# An antibody Fv against a Clonostachys DUF5082 protein

The target is a DUF5082 domain-containing protein from Clonostachys, and the sequence used may be just one domain of it. The binding site is almost entirely helical, mixing charged and polar side chains with aromatic and aliphatic ones.

Target sequence: MASITQLQYTEQRLAEEIQTTENTMAESVRRRKKLNEDFWPRYAQMGRHTDAAQQAKQQFQDDLHRMIEVEVLMKKRKTKLDAELANVRIQLDFLQ

Starting antibody Fv: VH: EVQLQQSGAELVRPGALVKLSCKASGFISEGDELHWVKQRPEQGLELIGWIFPGKNDAIYDPKFQDKASITADTSSNTAYLQLSSLTSEDTAVYYCARSPWGESMYWGQGTTLTVSS VL: DIKMTQSPSSMSASLGESVTITCKASRDVRLYVSWYQQKPWKSPKTLIYYTVLLEDGVPSRFSGSGSGQDYSLTISSLESDDTATYYCLQDYDDSETFGSGTKLELK

Backbone model:
């Protein structure tokens, strides 16, 4: 049976992990937006049917795909952590 | 905040030419995509094409290659769709849509074109 | 051109149910799929972009998933306001292709 002190420690740890996850998501969003801002003006100036333009778009799409994967993983992690924190807070409310 | 205001409804005869407009409320950057989309009555959405406004460099769906001309004027934040050799098949609502930096898409209110003899 | 095969073409469902609409691309479109809602006599509204990212102001009961060639939109806890036609769009290549649409009616 977890003590109030153990539950309070777990609550603080989960809150910190949520904050770290949110910071990682925010950084990934910033990097994704920067990637778009850098790419699209350059691509607009290229000959779209050239090998160079097609290669540049493929690299952009690969980079963007990896960033979206990070955002998806972090959203899933945050959902799990939010549920765990809510449960700990319910237990604390019951004991206090 | 991006708002798109499209020109008013048009009633035209077969064989005519029409030019529809779409004005953005904010600045249109060189990397923005401006799309034109056709929807016939009780039908789905069809892409006509899209443009990078700064270069006036448009890409067309093959079905519309010989029907449509897409241009833009960055000084007025306005995109244009010109349709030629109109037939009853061109009767539709035409939407413009803006995709800043390839992100979300923001839609205009649509312009109804009726081609009637 | 990449074809988007959307199904079903129409469906009916009850308030509070969960429904799923699917789009299958003719090639791998690497998460470059977006979803739009269109109510009668209105312009389309963006719901989801990059397969999973919810547009600001869209309720969280809308969600997207998928990878490769197979993508879906799920609407949970259906409300009467969800009566609309739904479209997918791929923008992996420059030609950008809509699905044919799914008309959703609430019973």
């Amino acid at each position: 049976m977890a003590s109030i002190t153990q539950l309070q420690y777990t609550e603080q740890r989960l809150a910190e992990e949520i904050q770290t996850t949110e910071n990682t998501m925010a950084e990934s969003v910033r990097r994704r937006k920067k990637l778009n801002e850098d790419f699209w003006p350059r691509y607009a100036q290229m000959g779209r049917h050239t090998d160079a333009a097609q290669q540049a778009k493929q690299q952009f799409q690969d980079d963007l795909h990896r960033m979206i994967e990070v955002e998806v993983l972090m959203k899933k992690r945050k959902t799990k952590l939010d549920a765990e924190l809510a449960n700990v807070r319910i237990q604390l409310d019951f004991l206090q | 905040e991006v708002q798109l205001q499209q020109s008013g409804a048009e009633l035209v005869r077969p064989g005519a030419l029409v030019k529809l407009s779409c004005k953005a409320s904010g600045f249109i950057s060189e990397g923005d995509e401006l799309h034109w989309v056709k929807q016939r009555p009780e039908q789905g959405l069809e892409l006509i094409g899209w443009i990078f406004p700064g270069k006036n460099d448009a890409i067309y769906d093959p079905k519309f290659q010989d029907k449509a001309s897409i241009t833009a004027d960055t000084s007025s934040n306005t995109a244009y769709l010109q349709l030629s050799s109109l037939t009853s098949e061109d009767t539709a609502v035409y939407y413009c849509a803006r995709s800043p930096w390839g992100e979300s898409m923001y839609w205009g209110q649509g312009t109804t074109l009726t081609v009637s003899s | 051109d990449i074809k988007m095969t959307q199904s079903p073409s129409s469906m009916s469902a009850s308030l509070g149910e969960s429904v799923t609409i699917t789009c299958k691309a003719s090639r791998d479109v690497r998460l470059y799929v977006s979803w739009y809602q269109q109510k009668p006599w209105k312009s389309p509204k963006t719901l989801i972009y990059y397969t999973v990212l919810l547009e600001d102001g869209v309720p969280s009961r809308f969600s997207g998933s998928g990878s490769g060639q197979d993508y879906s939109l799920t609407i949970s806890s259906l409300e009467s306001d969800d009566t609309a036609t739904y479209y997918c769009l791929q923008d992996y290549d420059d030609s950008e292709t809509f699905g044919s649409g799914t008309k959703l009616e609430l019973k």

Residues are numbered sequentially along each chain, without an antibody numbering scheme. All structures and binding outcomes are computer predictions based on how a model rates the interface, and none is measured. Each candidate is built from, and compared with, the best design so far.

## The CDR-H2 and CDR-L3 contacts

The first candidate combines heavy-chain Glu33Ala and Phe52Trp with light-chain Asp94Ser, and is predicted to weaken binding. In the starting design, Phe52 lies against target Trp40, Tyr43 and Ala44, Asp94 forms a salt bridge with target Lys57, and Glu33 only grazes Trp40. The variant has no reliable pose, so crowding by the larger ring and loss of the charge pair are only possible causes.

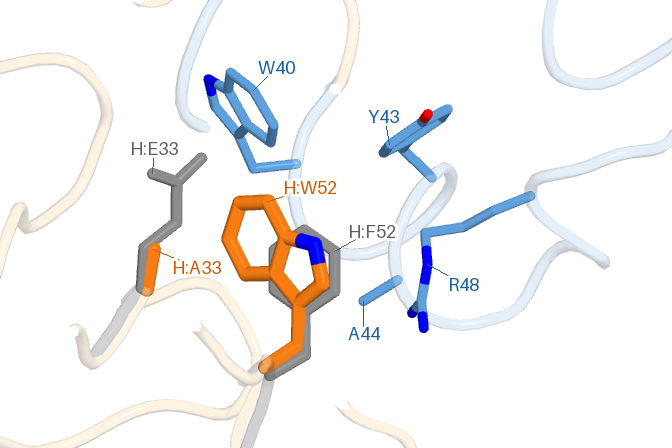
Heavy-chain Phe52Trp and Glu33Ala overlaid on the earlier pose near Trp40, Tyr43, Ala44 and Arg48, with old side chains gray, new ones orange and target residues blue. Throughout, dashed lines are the polar contacts of just the one model drawn; the description keeps to bonds found in a majority of the models.

Heavy-chain Phe52Asp alone also ranks lower. The model cannot place this variant with confidence, but a short carboxylate is probably a poor substitute for a ring against the largely nonpolar Trp40, Tyr43 and Ala44.

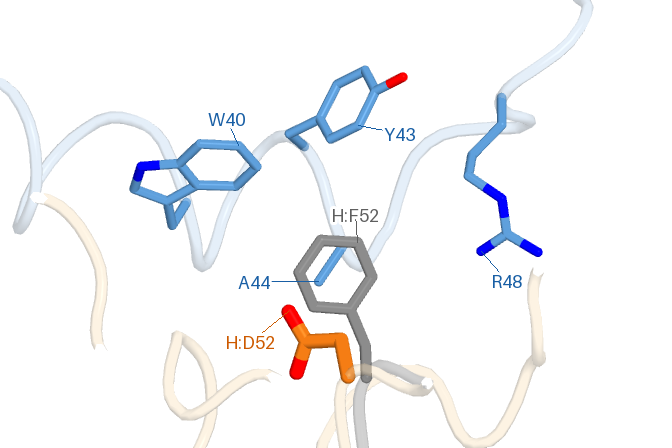
Heavy-chain Phe52Asp overlaid on the earlier pose beside target Trp40, Tyr43 and Ala44.

Heavy-chain Gly31Leu with light-chain Tyr49Gln and Asp94Leu gives a predicted loss. Gly31 originally skims target Trp40 and Pro41, and framework Tyr49 skims Arg32. Leucine cannot replace Asp94's charge pairing with Lys57, although without a dependable pose the cause stays open.

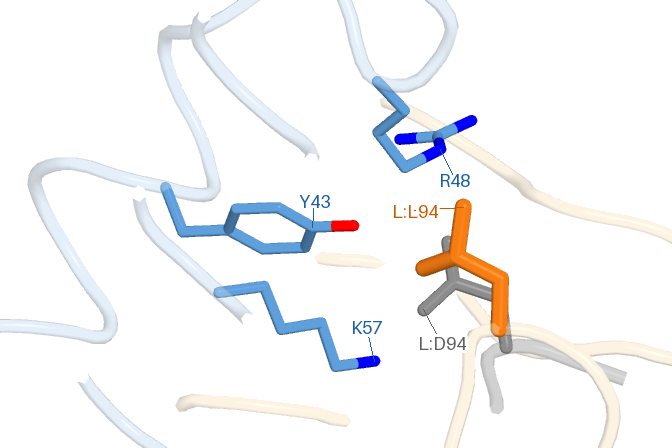
Light-chain Asp94Leu overlaid on the earlier pose near target Tyr43, Arg48 and Lys57.

Light-chain Asp94Glu is predicted to be deleterious. Glutamate keeps the charge that pairs with target Lys57, yet no trustworthy pose emerges, suggesting that side-chain length matters too.

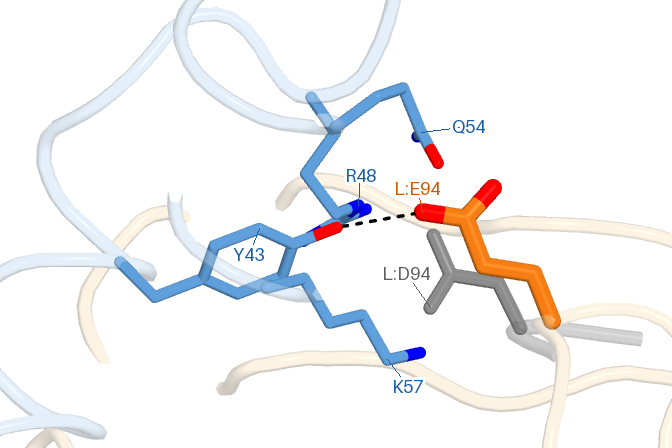
Light-chain Asp94Glu with target Tyr43, Arg48, Gln54 and Lys57.

## The CDR-L1 ring and CDR-H3

Light-chain Tyr32Phe is predicted to strengthen binding and is carried forward. Either ring rests on target Gln61 and Leu64, so the hydroxyl appears unnecessary, and removing it may spare the cost of burying a polar group. Elsewhere, light-chain Tyr50 gains contact with target Arg32 and a hydrogen bond to Asn36, while heavy-chain Lys55 loses its bond to the Gln45 backbone.

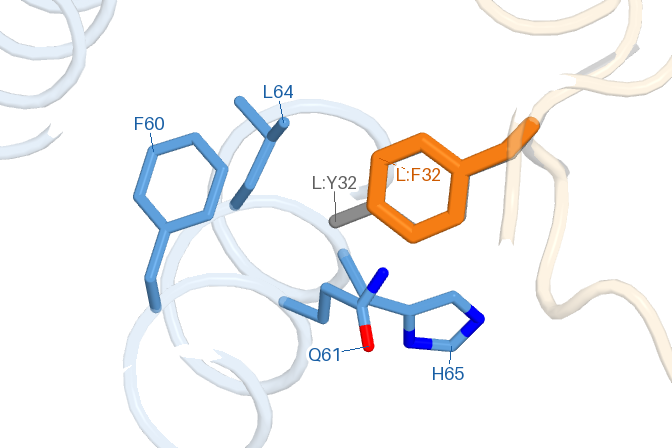
Light-chain Tyr32Phe with target Phe60, Gln61, Leu64 and His65.

Heavy-chain Phe52Asp and Trp101Leu with light-chain Asp94Arg bring a large predicted loss. Before mutation, Trp101 covers target Asn36, Glu37, Trp40 and Pro41, and Asp94 bonds to Tyr43 and Lys57. No convincing pose remains. Phe52Asp is already unfavorable alone, and Lys57 may repel the arginine, so little can be concluded about Trp101Leu.

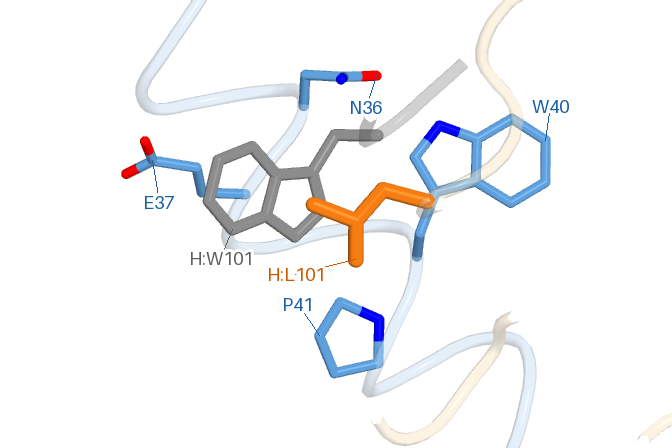
Heavy-chain Trp101Leu with target Asn36, Glu37, Trp40 and Pro41.

Heavy-chain Glu30Ile, Ser99Leu and Trp101Asn together score above the best design so far, and all are kept. Ile30 trades glutamate's hydrogen bond to target Gln45 for packing against it, and still touches Pro41. Asn101 covers less than tryptophan but retains Glu37, Trp40 and a backbone hydrogen bond to Trp40. Position 99 has no stable target contact either way.

In the light chain, Arg30 gains a backbone hydrogen bond to target His65 and Leu53 reaches Ile68, while the bonds from Tyr92 to Gln61 and Asp94 to Tyr43 disappear. No single mutation can be credited, but position 101 evidently does not require a large ring.

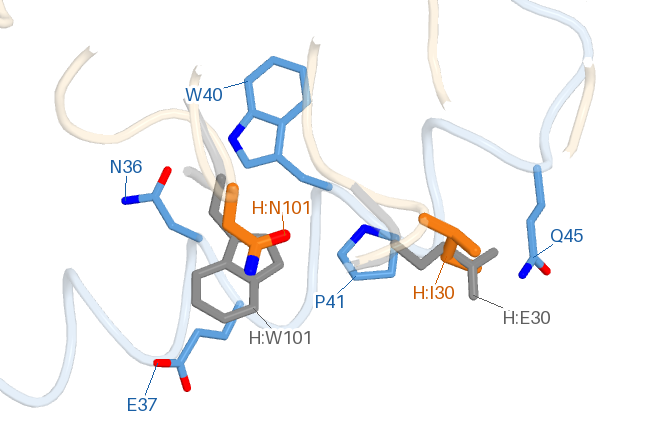
Heavy-chain Trp101Asn and Glu30Ile with target Asn36, Glu37, Trp40, Pro41 and Gln45.

Heavy-chain Phe52Leu with light-chain Arg30Gly and Leu53Phe ranks far lower. The mutations remove the ring beside target Trp40, delete the side chain that engages Asp62 and His65, and add bulk where Leu53 meets Arg32 and Ile68. With the pose uncertain, their effects cannot be separated.

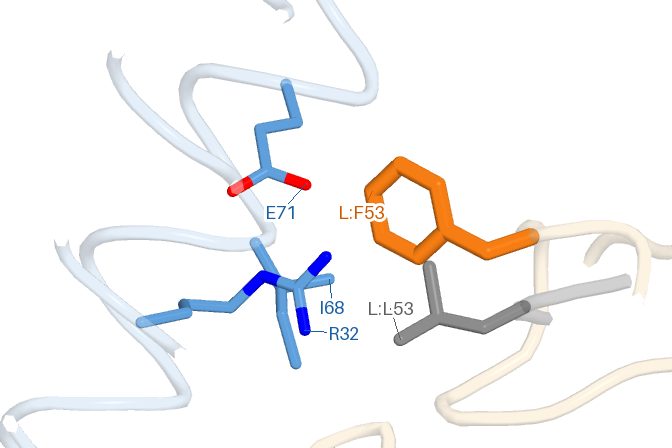
Light-chain Leu53Phe with target Arg32, Ile68 and Glu71.

Heavy-chain Asn101Thr is predicted to weaken binding. Threonine still touches target Trp40 but loses the backbone hydrogen bond and the Glu37 contact, while heavy-chain Glu103 lets go of Arg32 and Asn36. Branching close to the backbone may disturb the shape of CDR-H3.

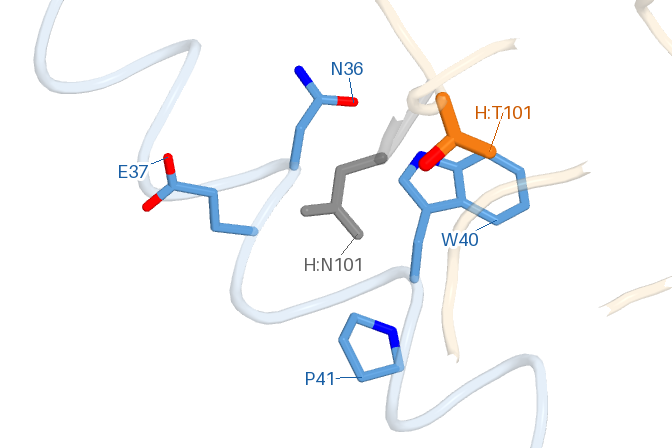
Heavy-chain Asn101Thr with target Asn36, Glu37, Trp40 and Pro41.

Heavy-chain Asn101Asp with light-chain Phe32Trp and Tyr50Arg scores below the best design so far. Asp101 keeps the backbone bond but no longer packs on target Trp40 or Glu37, whose like charge may repel it. Arg50 retains Leu64 and Ile68 but gives up tyrosine's packing and hydrogen bond with His65. Trp32 additionally reaches Trp40 and Phe60, but the wider contact does not rescue this combination.

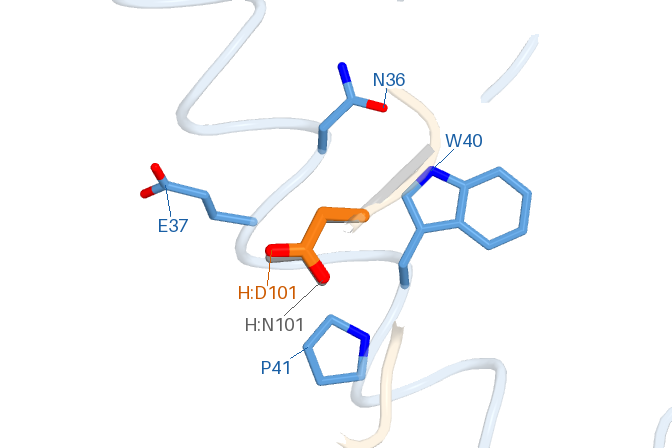
Heavy-chain Asn101Asp with target Asn36, Glu37, Trp40 and Pro41.

## The rim of the interface

Heavy-chain Glu33Gln is predicted to be neutral and is not retained. Both side chains merely brush target Trp40, so the charge seems unimportant. Light-chain Tyr92 and Asp94 recover their hydrogen bonds to Gln61 and Tyr43 without moving the ranking.

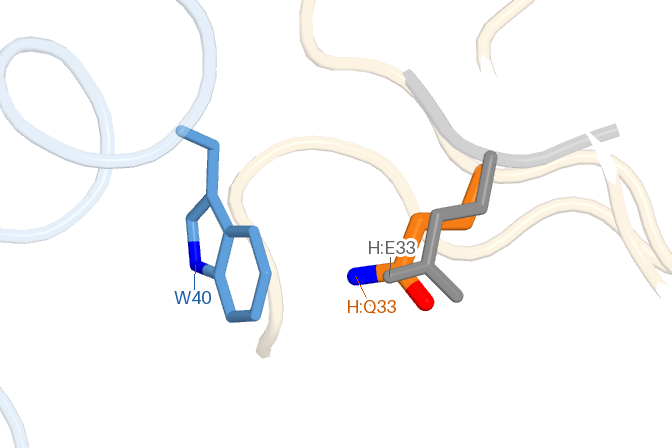
Heavy-chain Glu33Gln beside target Trp40.

Light-chain Leu53Ile ranks about level with the best design so far, which stays in place. Isoleucine keeps target Arg32 but loses Ile68, while light-chain Tyr50 picks up Arg32. Either aliphatic shape appears acceptable.

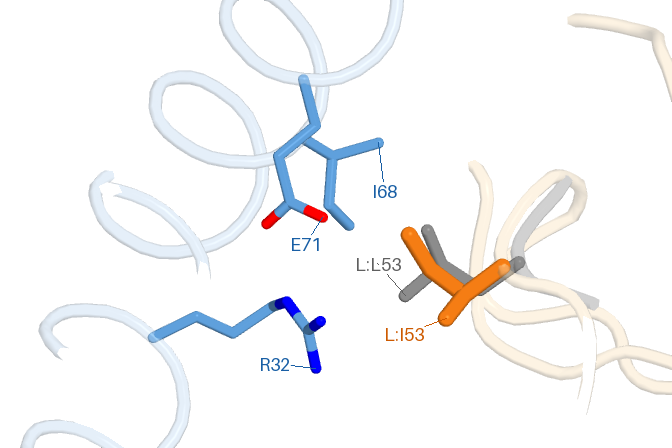
Light-chain Leu53Ile with target Arg32, Ile68 and Glu71.

Heavy-chain Glu33Gln with light-chain Arg30Lys and Ser95Pro leaves predicted binding essentially unchanged, and is not adopted. Lys30 keeps both packing and backbone bonding with target His65 but loses the Asp62 salt bridge. Gln33 now rests on Trp40, and position 95 remains without steady contact. The salt bridge may be dispensable, or its loss may be offset by other shifts.

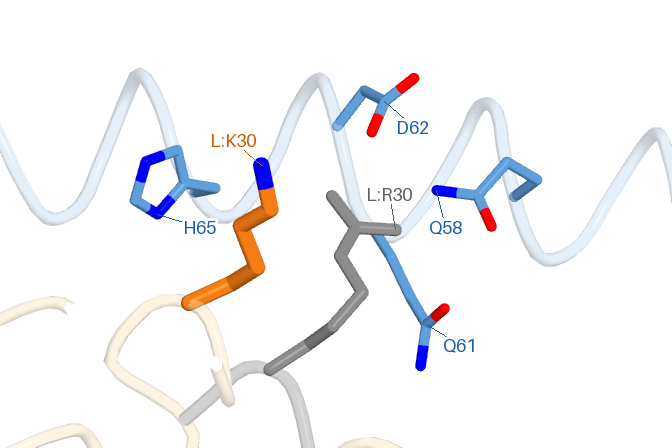
Light-chain Arg30Lys with target Gln58, Gln61, Asp62 and His65.

## The CDR-H1, CDR-H3 and CDR-L1 contacts

Heavy-chain Gly102Glu with light-chain Phe32Trp and Tyr92Gln is predicted to be strongly deleterious. Glu102 packs against target Asn36, which glycine only grazes, and Trp32 adds Phe60. However, Gln92 scarcely reaches Gln61, where tyrosine packed, light-chain Arg30 loses His65, and heavy-chain Asn101 loses Glu37. The added bulk may displace neighboring residues.

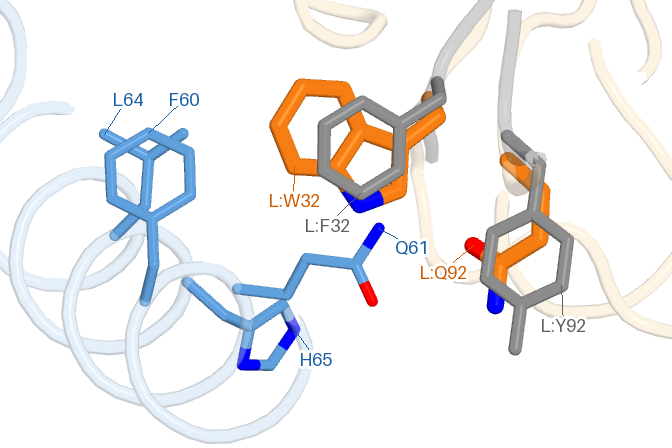
Light-chain Phe32Trp and Tyr92Gln with target Phe60, Gln61, Leu64 and His65.

Heavy-chain Gly31Val and Glu103Asp with light-chain Phe32His produce a large predicted loss. Glu103 normally pairs with target Arg32 and Lys33 and bonds to Asn36, which a shorter acid might not reach. Valine may crowd Trp40, Pro41 and Ala44, and histidine brings polarity beside Leu64. These remain conjectures because the pose is unresolved.

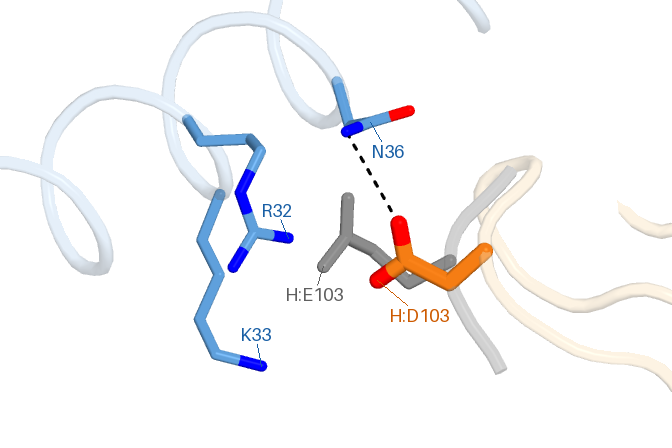
Heavy-chain Glu103Asp with target Arg32, Lys33 and Asn36.

Heavy-chain Ile30Asn and Phe52Ile with light-chain Arg30Asn score far below the best design so far. Heavy-chain Asn30 loses target Pro41 and Gln45, and Ile52 keeps Ala44 but neither Trp40 nor Tyr43. Light-chain Asn30 loses Asp62 and hardly meets His65. Contact thins at every mutated position, which plausibly explains the drop.

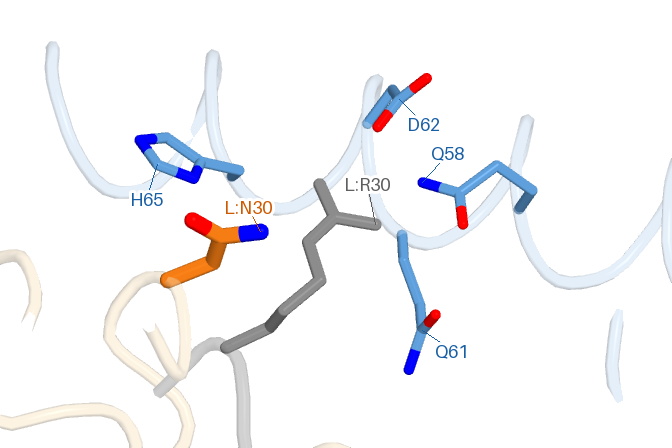
Light-chain Arg30Asn with target Gln58, Gln61, Asp62 and His65.

Heavy-chain Ser29Lys and Glu33Gln with light-chain Leu31Lys yield a predicted gain and are kept. Lys29 loses serine's faint contact with target Pro41, Gln33 only brushes Trp40, and Lys31 touches His65 less than leucine does. Light-chain Phe32 now packs on His65, and light-chain Val52 loses Val72. The light-chain Tyr92 and Asp94 hydrogen bonds return, but they also do so with the neutral Glu33Gln alone. The contacts do not clearly explain the improvement.

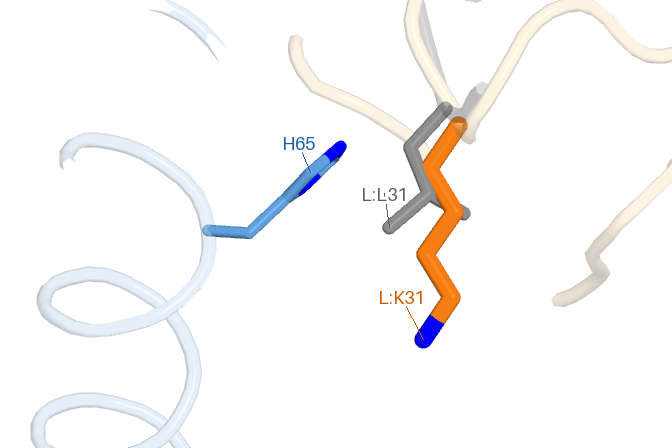
Light-chain Leu31Lys beside target His65.

## What the target asks of a binder

The best design overall ranks far higher than the start and has a confidently predicted interface. It carries heavy-chain Ser29Lys, Glu30Ile, Glu33Gln, Ser99Leu and Trp101Asn, with light-chain Leu31Lys and Tyr32Phe.

Final sequences: VH: EVQLQQSGAELVRPGALVKLSCKASGFIKIGDQLHWVKQRPEQGLELIGWIFPGKNDAIYDPKFQDKASITADTSSNTAYLQLSSLTSEDTAVYYCARLPNGESMYWGQGTTLTVSS VL: DIKMTQSPSSMSASLGESVTITCKASRDVRKFVSWYQQKPWKSPKTLIYYTVLLEDGVPSRFSGSGSGQDYSLTISSLESDDTATYYCLQDYDDSETFGSGTKLELK

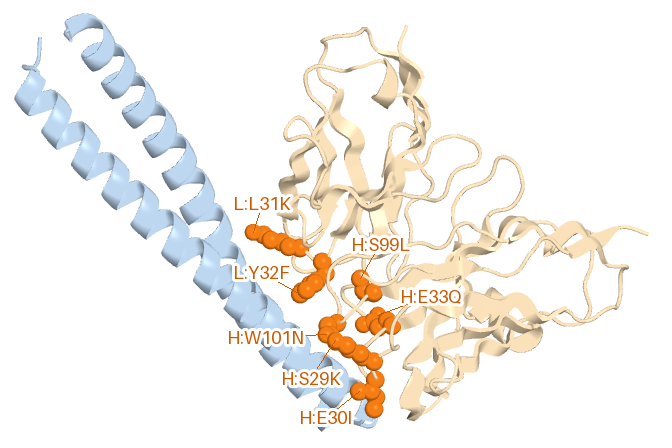
The final complex, with the target pale blue, the binder pale orange and side chains that differ from the start as orange spheres.

The predictions favor phenylalanine at heavy-chain 52, against target Trp40, Tyr43 and Ala44, and at light-chain 32, against Gln61, Leu64 and His65. Light-chain Tyr50 and Tyr92 extend the aromatic cover over Leu64, Ile68 and Gln61. Heavy-chain Ile30 supplies nonpolar packing on Pro41 and Gln45, and asparagine is preferred to threonine at heavy-chain 101, beside Trp40.

Complementary charges surround this packing. Light-chain Asp94 meets target Lys57, heavy-chain Asp57 meets Arg48, and heavy-chain Glu103 meets Lys33. A long basic residue, arginine or lysine, suits light-chain 30 beside His65.

The predictions argue most directly against an acid at heavy-chain 52, threonine at heavy-chain 101 and lengthening light-chain Asp94. Other replacements at heavy-chain 52, larger residues at heavy-chain Gly31 or Gly102, and tryptophan or histidine at light-chain 32 also fare poorly, though they appear only in combination with other mutations.